# Antibody Fv mutations against pyruvate carboxylase subunit B

An exposed phenylalanine on a loop is the most distinctive feature of this site: a greasy aromatic ring close to a run of charged residues. The target is pyruvate carboxylase subunit B, and the stretch used here carries the Met-Lys-Met motif typical of biotin-carrying domains. The structures, and the effect of every mutation, are computed from a prediction model's view of the interface, not measured.

Target sequence: MTKENGNEIAVKSTMPGIIIKIMVKVGEKVNEGDVTAILESMKMENDVKSPISGKVTRIFVKEDDTVNLDDILMIIKS

Starting antibody, heavy then light variable domain: VH: EVQLVQSGAEVKEPGSSVKVSCKASGGSFSDDPYSWVRQAPGQGLEWMGVILPSLGYINYAQKFQGRVTITADESTTTVYMELSSLRSDDTALYYCARLEEVEDEDGHYLVLDNPWGQGTLVTVSS VL: AIRMTQSPSSLSASVGDRVTITCRASQSITSSLNWYQQKPGKAPKVLIYGASNLQSGVPSRFSGSGSGTDFTLTISRLQPEDFATYYCQQNHISSSSFGGGTKVEIK

Modelled complex:
């Protein structure tokens, strides 16, 4: 369970899958809607988009990691 | 460098609860995840759960679901672990440790960074 | 949960020996494998993170290798201060597990 801080949010996996690519780095500024990661599920690539504009402060996953629903991938702080 | 100082040893009766504290200093508390790990006498390390204070994210090892509660107090930079319905096989050293993200060219790695808390001995009387 | 099987559970070796400890994961963990050293009466400390990356301050005689499911910790020239128990750990933000440990005794 994750609560939203007023100036930060977790980017979570919306489905089980495998991380194909991380599109951002710690310290990078992103806009709402920017693709932060690509997740493969059921042989389909799925974009994982930033829910807010801000700065990527932490990344917890890497390419080829298996992830489950609601796993935290990274943190973005506005 | 983050320092983790834990509360003192406890002797508990079966069926009771224990709450161990872990005070962090020297870093940004709420942005770091913290884990609890225990070690029964003469035994190996056993992961209990994780908390990320800033987001209220908490997850527990299945073995401890329903008996463990991990909380944090940002104002005192302290993480707590409470274990209920104690029994003799809960006798152990309980450690807290900060989860660090380490980035290199090939990716991001997670590690329980040095130094860990000093450990809290909980003895459940028979 | 991912099960980590570590072997041997204990070993005895002489100063100067090459020591190898193995760790096997029940499913691929890519290279998300850490090694910890614990001396009697002390908290564990990390030696190696990400399978092969040596933590700062750790002597170069320690090395790690492996990816996927099979991992190895090697001590190339065992020293008296290396008497300890060694643990592998699979670590993920939402869960983690440790191997059962390998106690290294110096002859």
């Amino acid at each position: 369970m994750t609560k939203e801080n007023g100036n930060e949010i977790a980017v979570k996996s919306t489905m089980p899958g495998i991380i194909i690519k991380i599109m951002v780095k710690v310290g990078e500024k992103v806009n709402e809607g920017d693709v932060t990661a690509i997740l493969e599920s059921m042989k389909m690539e799925n974009d994982v988009k930033s829910p807010i504009s801000g700065k990527v402060t932490r990344i917890f996953v890497k390419e080829d990691d298996t992830v489950n629903l609601d796993d935290i991938l990274m943190i973005i702080k506005s | 460098e983050v320092q983790l100082v834990q509360s003192g040893a406890e002797v508990k009766e079966p069926g009771s609860s224990v709450k161990v504290s872990c005070k962090a200093s020297g870093g940004s508390f709420s942005d770091d995840p913290y884990s609890w790990v225990r070690q029964a006498p003469g035994q190996g390390l056993e992961w209990m759960g994780v908390i990320l204070p800033s987001l209220g994210y908490i997850n527990y090892a299945q073995k401890f679901q329903g008996r463990v509660t991990i909380t944090a107090d940002e104002s005192t930079t302290t993480v707590y672990m409470e274990l209920s319905s104690l029994r003799s096989d809960d006798t152990a050293l309980y450690y807290c440790a900060r989860l660090e993200e380490v980035e290199d060219e090939d990716g991001h790695y997670l590690v329980l960074d040095n130094p860990w808390g000093q450990g809290t001995l909980v003895t459940v009387s028979s | 949960a991912i099960r980590m099987t570590q072997s041997p559970s204990s070993l005895s070796a002489s100063v100067g020996d090459r020591v190898t400890i193995t760790c096997r994961a029940s499913q691929s963990i890519t290279s998300s494998l850490n090694w910890y050293q614990q001396k009697p009466g002390k908290a564990p400390k990390v030696l190696i993170y990400g399978a092969s990356n040596l933590q700062s301050g750790v002597p170069s005689r320690f090395s790690g290798s492996g990816s996927g499911t099979d991992f190895t910790l090697t001590i190339s020239r065992l020293q008296p201060e290396d008497f300890a128990t060694y643990y592998c750990q699979q670590n993920h933000i939402s869960s983690s597990s440790f191997g059962g440990g390998t106690k290294v005794e110096i002859k």

Numbering runs sequentially along each chain. The phenylalanine is target Phe60. In the starting model, heavy-chain Pro33 and Leu110 and light-chain Ile93 all pack against it. Heavy-chain Leu55 covers a strand patch of Glu8, Ile9, Ala10 and Ile75, while heavy-chain Asp32 forms a salt bridge with Arg58. On the light-chain side, Thr30 and Ser32 hydrogen-bond to Lys62, and His92 rests on Asp71.

## Round 1: heavy-chain E101W

This mutation puts a large aromatic in CDR-H3. It is predicted to leave affinity about the same, so the parent sequence stays. Glu101 packs on target Ile59; Trp101 instead reaches Val26, Arg58 and Phe60 and hydrogen-bonds to the backbone of Ile59. Meanwhile heavy-chain Pro33 loses Phe60 and Leu55 loses Ala10, so the gains and losses probably offset each other.

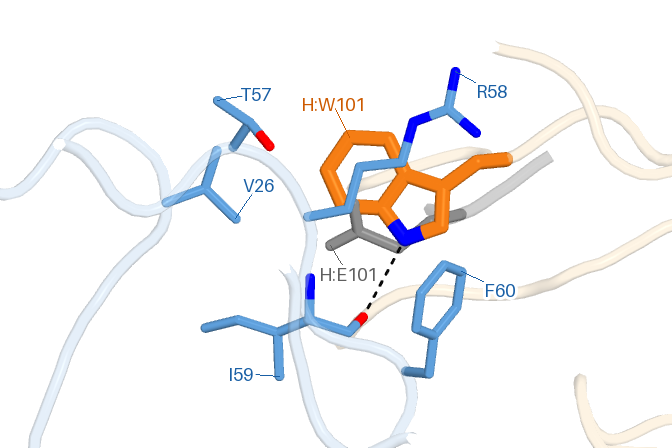
Heavy-chain E101W, with the old side chain in gray, the new one in orange, and target Val26, Thr57, Arg58, Ile59 and Phe60 in blue. Dashes in these pictures mark polar contacts in a single prediction; the discussion ignores those that don't recur across predictions.

## Round 2: heavy-chain H108Y

Also in CDR-H3, this mutation swaps histidine for tyrosine. It is predicted to bind more tightly, and becomes the new parent sequence. His108 packs only on target Ile59, whereas Tyr108 covers both Ile59 and Val26. Heavy-chain Asp106 also gains a backbone-to-backbone hydrogen bond with Glu63. The larger aromatic ring likely suits this hydrophobic pair better.

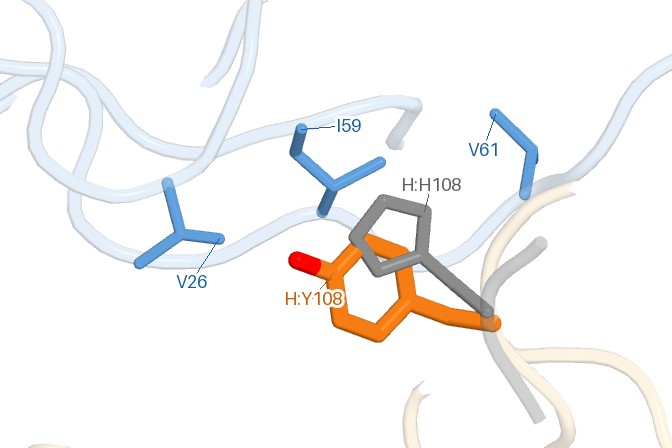
Heavy-chain H108Y beside target Val26, Ile59 and Val61.

## Round 3: heavy-chain E101A

Position 101 is now cut back to alanine. The predicted affinity is essentially unchanged, and the parent sequence is kept. Glu101 makes a salt bridge with target Arg58 and packs on Arg58 and Phe60; Ala101 only grazes Ile59 and Phe60. Heavy-chain Leu52 picks up Phe60, and light-chain His92 gains hydrogen bonds to Asp71 and the backbone of Thr66, which may compensate.

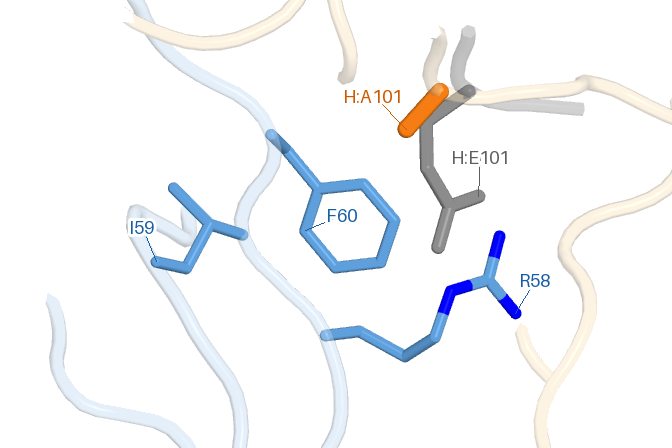
Heavy-chain E101A near target Arg58, Ile59 and Phe60.

## Round 4: heavy-chain P33Q, light-chain I93E/S94P

Three mutations arrive together, one in CDR-H1 and two in CDR-L3. The combination is expected to reduce affinity greatly and is dropped. In the parent sequence, heavy-chain Pro33 and light-chain Ile93 pack on target Phe60, Ile93 also touches Ile72, and light-chain Ser94 hydrogen-bonds to Asp71. The model cannot place the variant reliably. Replacing two hydrophobic contacts to Phe60 with polar or charged groups is a plausible cause, but the three are not separated.

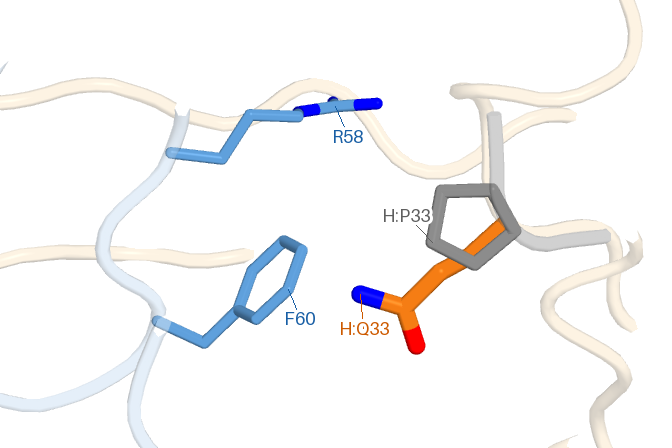
Heavy-chain P33Q laid onto the earlier design's pose, with target Arg58 and Phe60.

## Round 5: heavy-chain L55S/Y108D, light-chain S94M

This set changes CDR-H2, CDR-H3 and CDR-L3 at once. It is predicted to bind far more weakly, so the parent sequence stands. Leu55 had covered target Glu8, Ile9, Ala10 and Ile75, and Tyr108 had covered Val26 and Ile59; light-chain Ser94 had bonded to Asp71. No dependable arrangement emerges for the variant. Small or charged side chains probably serve the two hydrophobic patches poorly, though the share of each mutation is unknown.

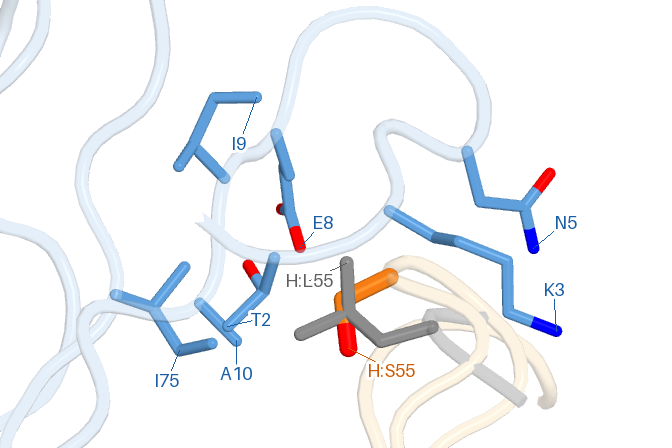
Heavy-chain L55S around target Thr2, Lys3, Asn5, Glu8, Ile9, Ala10 and Ile75.

## Round 6: heavy-chain S54R

A long, positively charged side chain replaces a small one in CDR-H2. The mutation is expected to reduce affinity and is not carried forward. Ser54 hydrogen-bonds to target Glu8; Arg54 packs on Glu8 and forms a salt bridge with it. Heavy-chain Leu52 even gains Phe60, while Leu55 loses Ala10. These contacts do not clearly explain the drop.

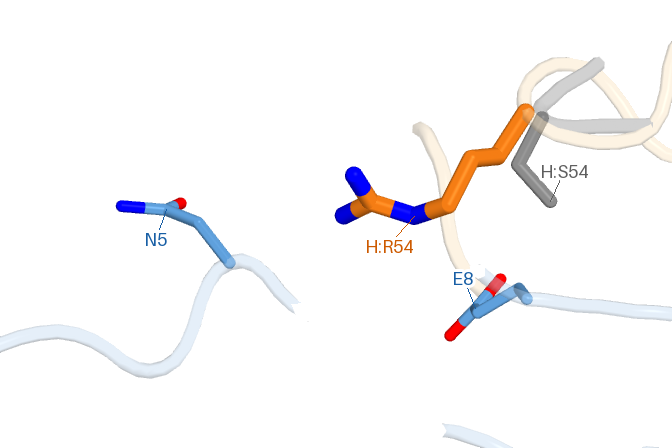
Heavy-chain S54R facing target Asn5 and Glu8.

## Round 7: heavy-chain Y108L, light-chain S32Y/H92S

One mutation falls in CDR-H3 and two in the light chain, in CDR-L1 and CDR-L3. Together they are predicted to bind more weakly; the parent sequence remains. Leu108 packs on target Phe60 but gives up Val26 and Ile59. Light-chain Tyr32 keeps the hydrogen bond to Lys62 and adds Asp65, while Ser92 has no lasting contact. Heavy-chain Asp32 also loses its salt bridge with Arg58. The lost heavy-chain contacts may outweigh the light-chain gains, but no single mutation can be blamed.

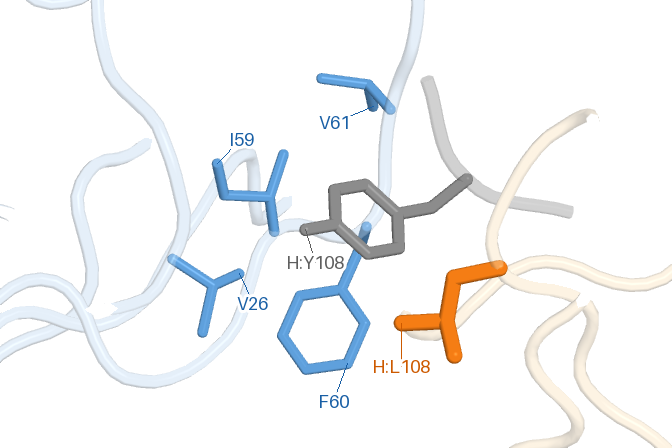
Heavy-chain Y108L with target Val26, Ile59, Phe60 and Val61.

## Round 8: heavy-chain D31S/L52I/E101A

These three heavy-chain mutations span CDR-H1, CDR-H2 and CDR-H3. The combination is predicted to bind far more tightly and becomes the parent sequence. Asp31 sits close to target Glu8, which has the same charge; Ser31 hydrogen-bonds to Glu8 and packs on Arg58. Leu52 only brushes Ile72 and Ile75, whereas Ile52 packs on Phe60. Removing the repulsion at Glu8 likely helps. E101A alone was neutral in this same parent, so the gain probably needs D31S, L52I or both.

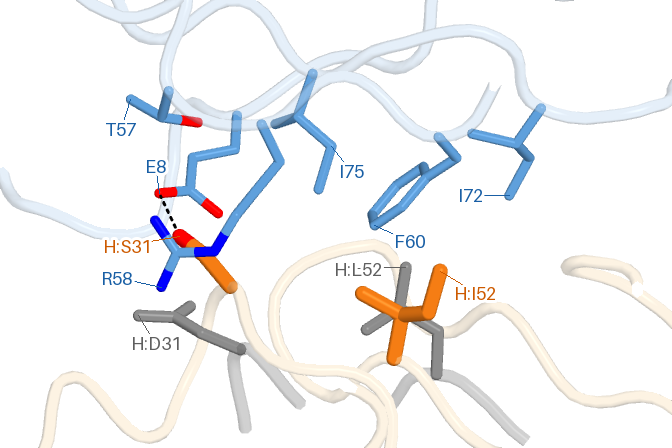
Heavy-chain D31S and L52I among target Glu8, Thr57, Arg58, Phe60, Ile72 and Ile75.

## Round 9: light-chain H92N

This mutation shortens a CDR-L3 side chain. No real change in affinity is predicted, and the parent sequence is retained. His92 packs on target Asp71 and hydrogen-bonds to it, while Asn92 holds no steady contact. The Asp71 interaction therefore seems to contribute little.

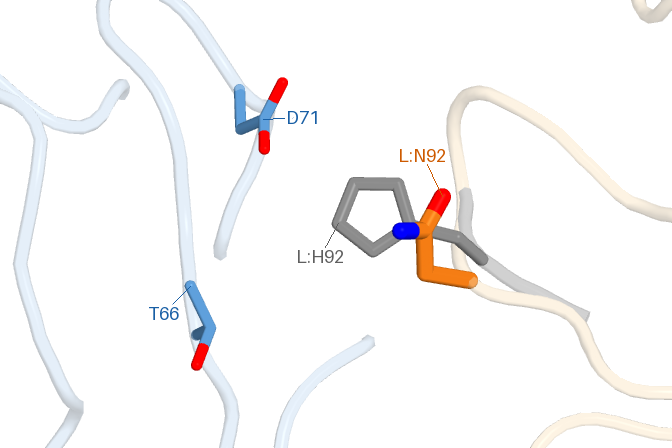
Light-chain H92N near target Thr66 and Asp71.

## Round 10: heavy-chain L55I

Here one branched aliphatic replaces another in CDR-H2. Affinity is expected to stay about the same, and the parent sequence does not change. Ile55 still packs on target Glu8, Ile9, Ile72 and Ile75, losing only Ala10. Similar size and greasiness probably explain the tolerance.

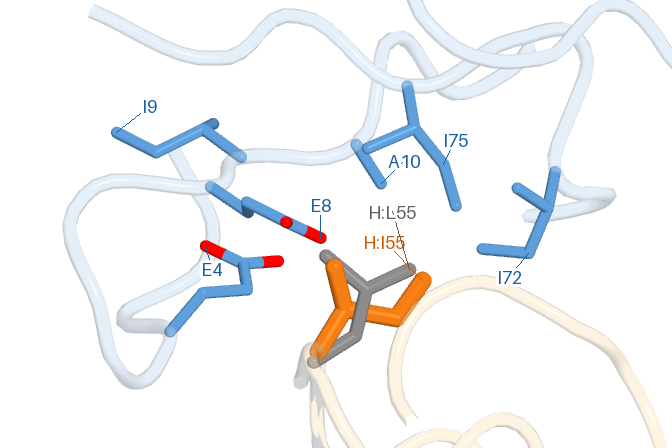
Heavy-chain L55I over target Glu4, Glu8, Ile9, Ala10, Ile72 and Ile75.

## Round 11: heavy-chain L55A

The same position is now trimmed to alanine. This is predicted to bind more weakly, so Leu55 stays. Where Leu55 packs on five target residues, Ala55 makes only slight contact with Thr2, Ala10 and Ile72. Heavy-chain Ser31 and light-chain His92 also lose their hydrogen bonds to Glu8 and Asp71. Alanine is likely too small to cover the patch.

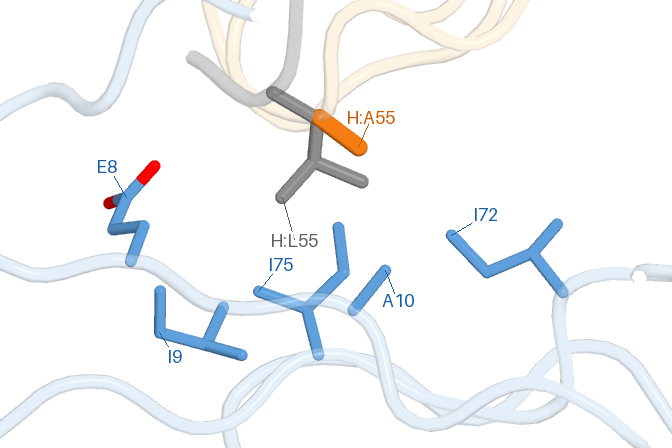
Heavy-chain L55A with target Glu8, Ile9, Ala10, Ile72 and Ile75.

## Round 12: heavy-chain I52L/Y108F, light-chain H92N

Two conservative heavy-chain mutations join the light-chain asparagine seen earlier. The set is expected to reduce affinity, leaving the parent sequence in place. Leu52 keeps target Phe60 and adds Ile75, and Phe108 keeps all the listed contacts of Tyr108. Around them, heavy-chain Ser31 loses Arg58, Ser54 loses its packing on Glu8, and Leu55 loses Ile72. Since H92N alone was neutral, the cost probably involves I52L, Y108F or both.

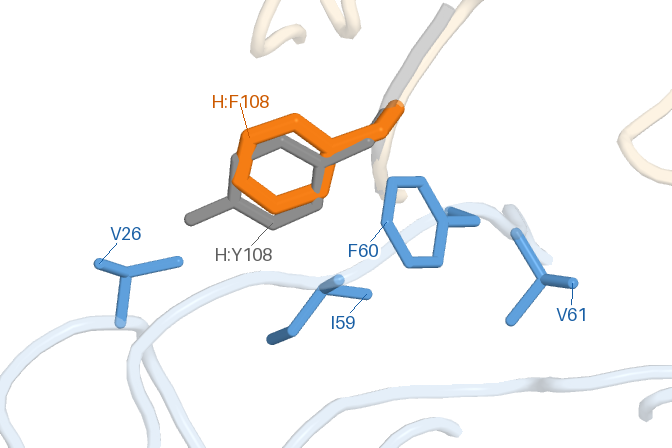
Heavy-chain Y108F beside target Val26, Ile59, Phe60 and Val61.

## Round 13: heavy-chain Y108R

Arginine takes the place of tyrosine in CDR-H3, with nothing else altered. It is predicted to bind far more weakly and is discarded. Tyr108 packs on target Val26 and Ile59 and shares a backbone-to-backbone hydrogen bond with Val61; Arg108 keeps only the Ile59 packing. A charged side chain is probably a poor match for this hydrophobic spot.

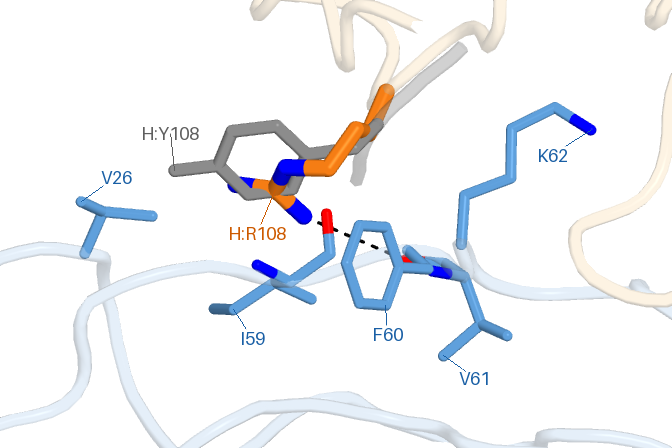
Heavy-chain Y108R near target Val26, Ile59, Phe60, Val61 and Lys62.

## Round 14: heavy-chain Y108R/L110S, light-chain H92R

Arg108 returns alongside a second CDR-H3 mutation and one in CDR-L3. A large loss of affinity is predicted, and the parent sequence holds. The model finds no trustworthy placement for the variant, so its contacts cannot be read. Y108R alone was already very costly; whether losing Leu110 from target Phe60, or changing His92 near Asp71, adds to the damage is unresolved.

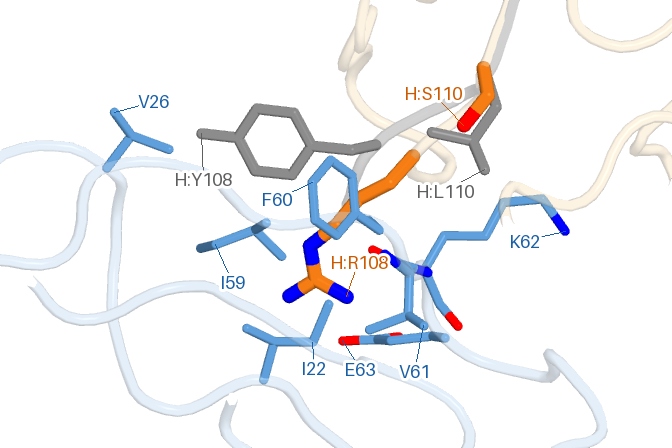
Heavy-chain Y108R and L110S laid onto the earlier design's pose, with target Ile22, Val26, Ile59, Phe60, Val61, Lys62 and Glu63.

## Round 15: heavy-chain D32E/L55Y/A101N

This combination touches all three heavy-chain CDRs. It is predicted to bind far more weakly, so none of it is kept. Glu32 preserves the salt bridge with target Arg58, Tyr55 gains a hydrogen bond to Glu8 but loses Ile72, and Asn101 bonds to the backbone of Ile59 and packs on Phe60. However, heavy-chain Ser31 and Ser54 lose their hydrogen bonds to Glu8. That loss may matter, but the contacts do not fully explain so large a drop.

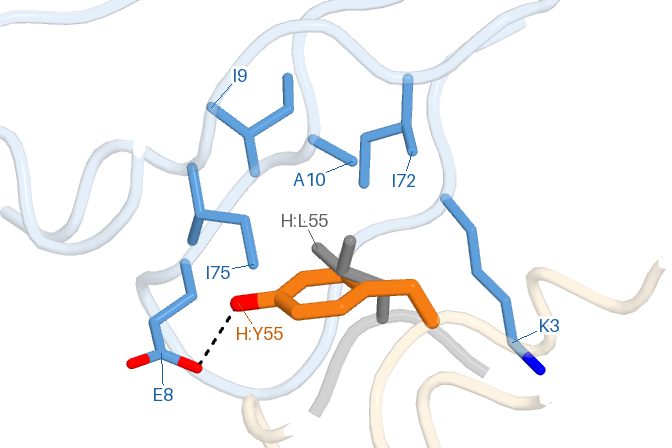
Heavy-chain L55Y over target Lys3, Glu8, Ile9, Ala10, Ile72 and Ile75.

## Round 16: heavy-chain Y109R

This CDR-H3 mutation exchanges an aromatic for a positive charge. It is expected to reduce affinity, and the parent sequence stays. Tyr109 packs on target Lys62; Arg109 still does, but brings a like charge close to it. Light-chain Ser32 also loses its hydrogen bond to Lys62. Charge repulsion is the likely reason.

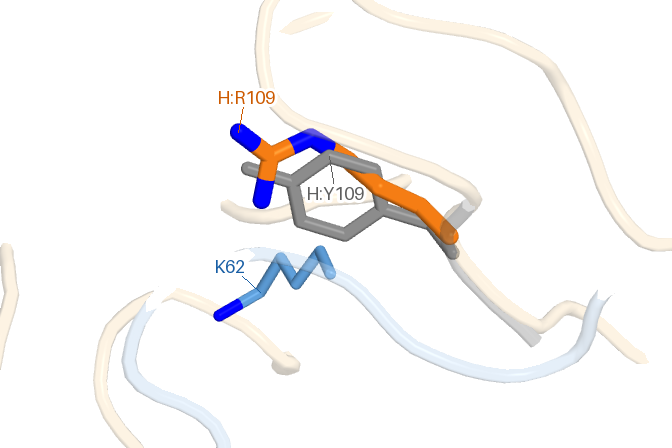
Heavy-chain Y109R facing target Lys62.

## Round 17: heavy-chain D32G/Y108F, light-chain I93V

The last set combines mutations in CDR-H1, CDR-H3 and CDR-L3. It is predicted to bind far more weakly and is rejected. Gly32 loses the salt bridge with target Arg58, while Phe108 retains its listed contacts and light-chain Val93 keeps Phe60 and adds Ile72. Heavy-chain Ser31 also loses its hydrogen bond to Glu8, and Ile52 loses Phe60. Losing the charge pair at Arg58 is a reasonable suspect, not an isolated cause.

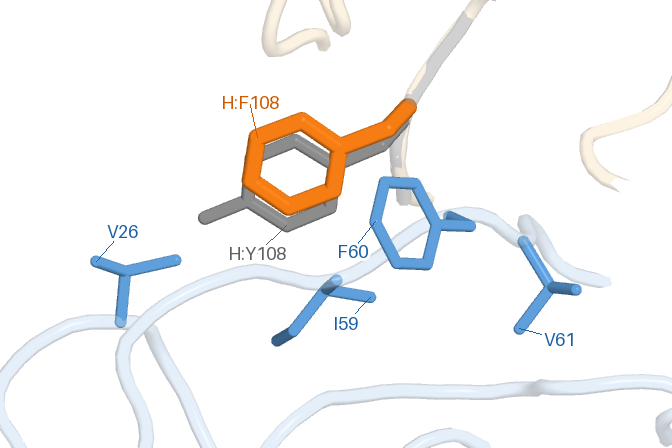
Heavy-chain Y108F with target Val26, Ile59, Phe60 and Val61.

## The final design

The best predicted design is the Round 8 sequence, which differs from the start by heavy-chain D31S/L52I/E101A/H108Y. It is predicted to bind far more tightly than the starting antibody.

Final antibody, heavy then light variable domain: VH: EVQLVQSGAEVKEPGSSVKVSCKASGGSFSSDPYSWVRQAPGQGLEWMGVIIPSLGYINYAQKFQGRVTITADESTTTVYMELSSLRSDDTALYYCARLEAVEDEDGYYLVLDNPWGQGTLVTVSS VL: AIRMTQSPSSLSASVGDRVTITCRASQSITSSLNWYQQKPGKAPKVLIYGASNLQSGVPSRFSGSGSGTDFTLTISRLQPEDFATYYCQQNHISSSSFGGGTKVEIK

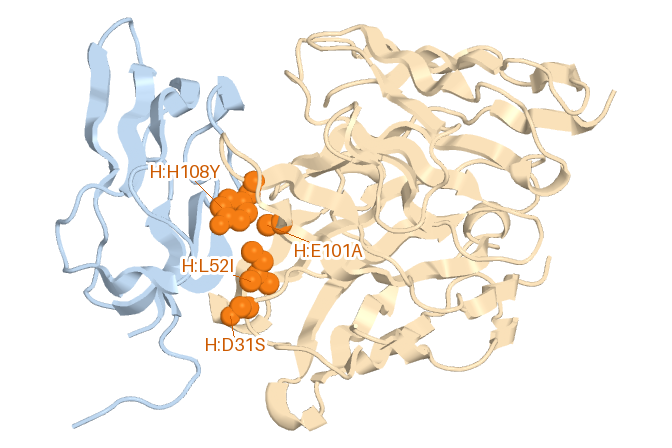
The whole final complex, with the target in pale blue, the binder in pale orange, and the side chains that differ from the start as orange spheres.

## What this target wants from a binder

The predictions favor a mostly hydrophobic heavy-chain surface edged with a few well-placed polar groups. Heavy-chain 55 needs a medium-sized aliphatic over target Ile9, Ile72 and Ile75: leucine and isoleucine are equivalent, and alanine is too small. Heavy-chain 108 favors tyrosine against Val26 and Ile59, ahead of histidine and far ahead of arginine. Phenylalanine there appears only in weaker combinations, so its own effect is open.

Around Phe60, the favored design keeps heavy-chain Pro33, Ile52 and Leu110 and light-chain Ile93. Polar or charged replacements at 33, 110 and 93 appear only in failing combinations, which makes them risky rather than disproved. Near Glu8, small polar residues look best at heavy-chain 31 and 54, although the benefit of Ser31 was never separated from that of Ile52. Asp32 is worth keeping opposite Arg58, with the same caution.

The clearest thing to avoid is a long, positively charged side chain in the heavy-chain contact surface: arginine alone is predicted to weaken binding at 54, 108 and 109, even where it pairs with Glu8. Heavy-chain 101 and light-chain 92 are more forgiving, since E101W, E101A and H92N are each neutral alone, and so offer the most room for further changes.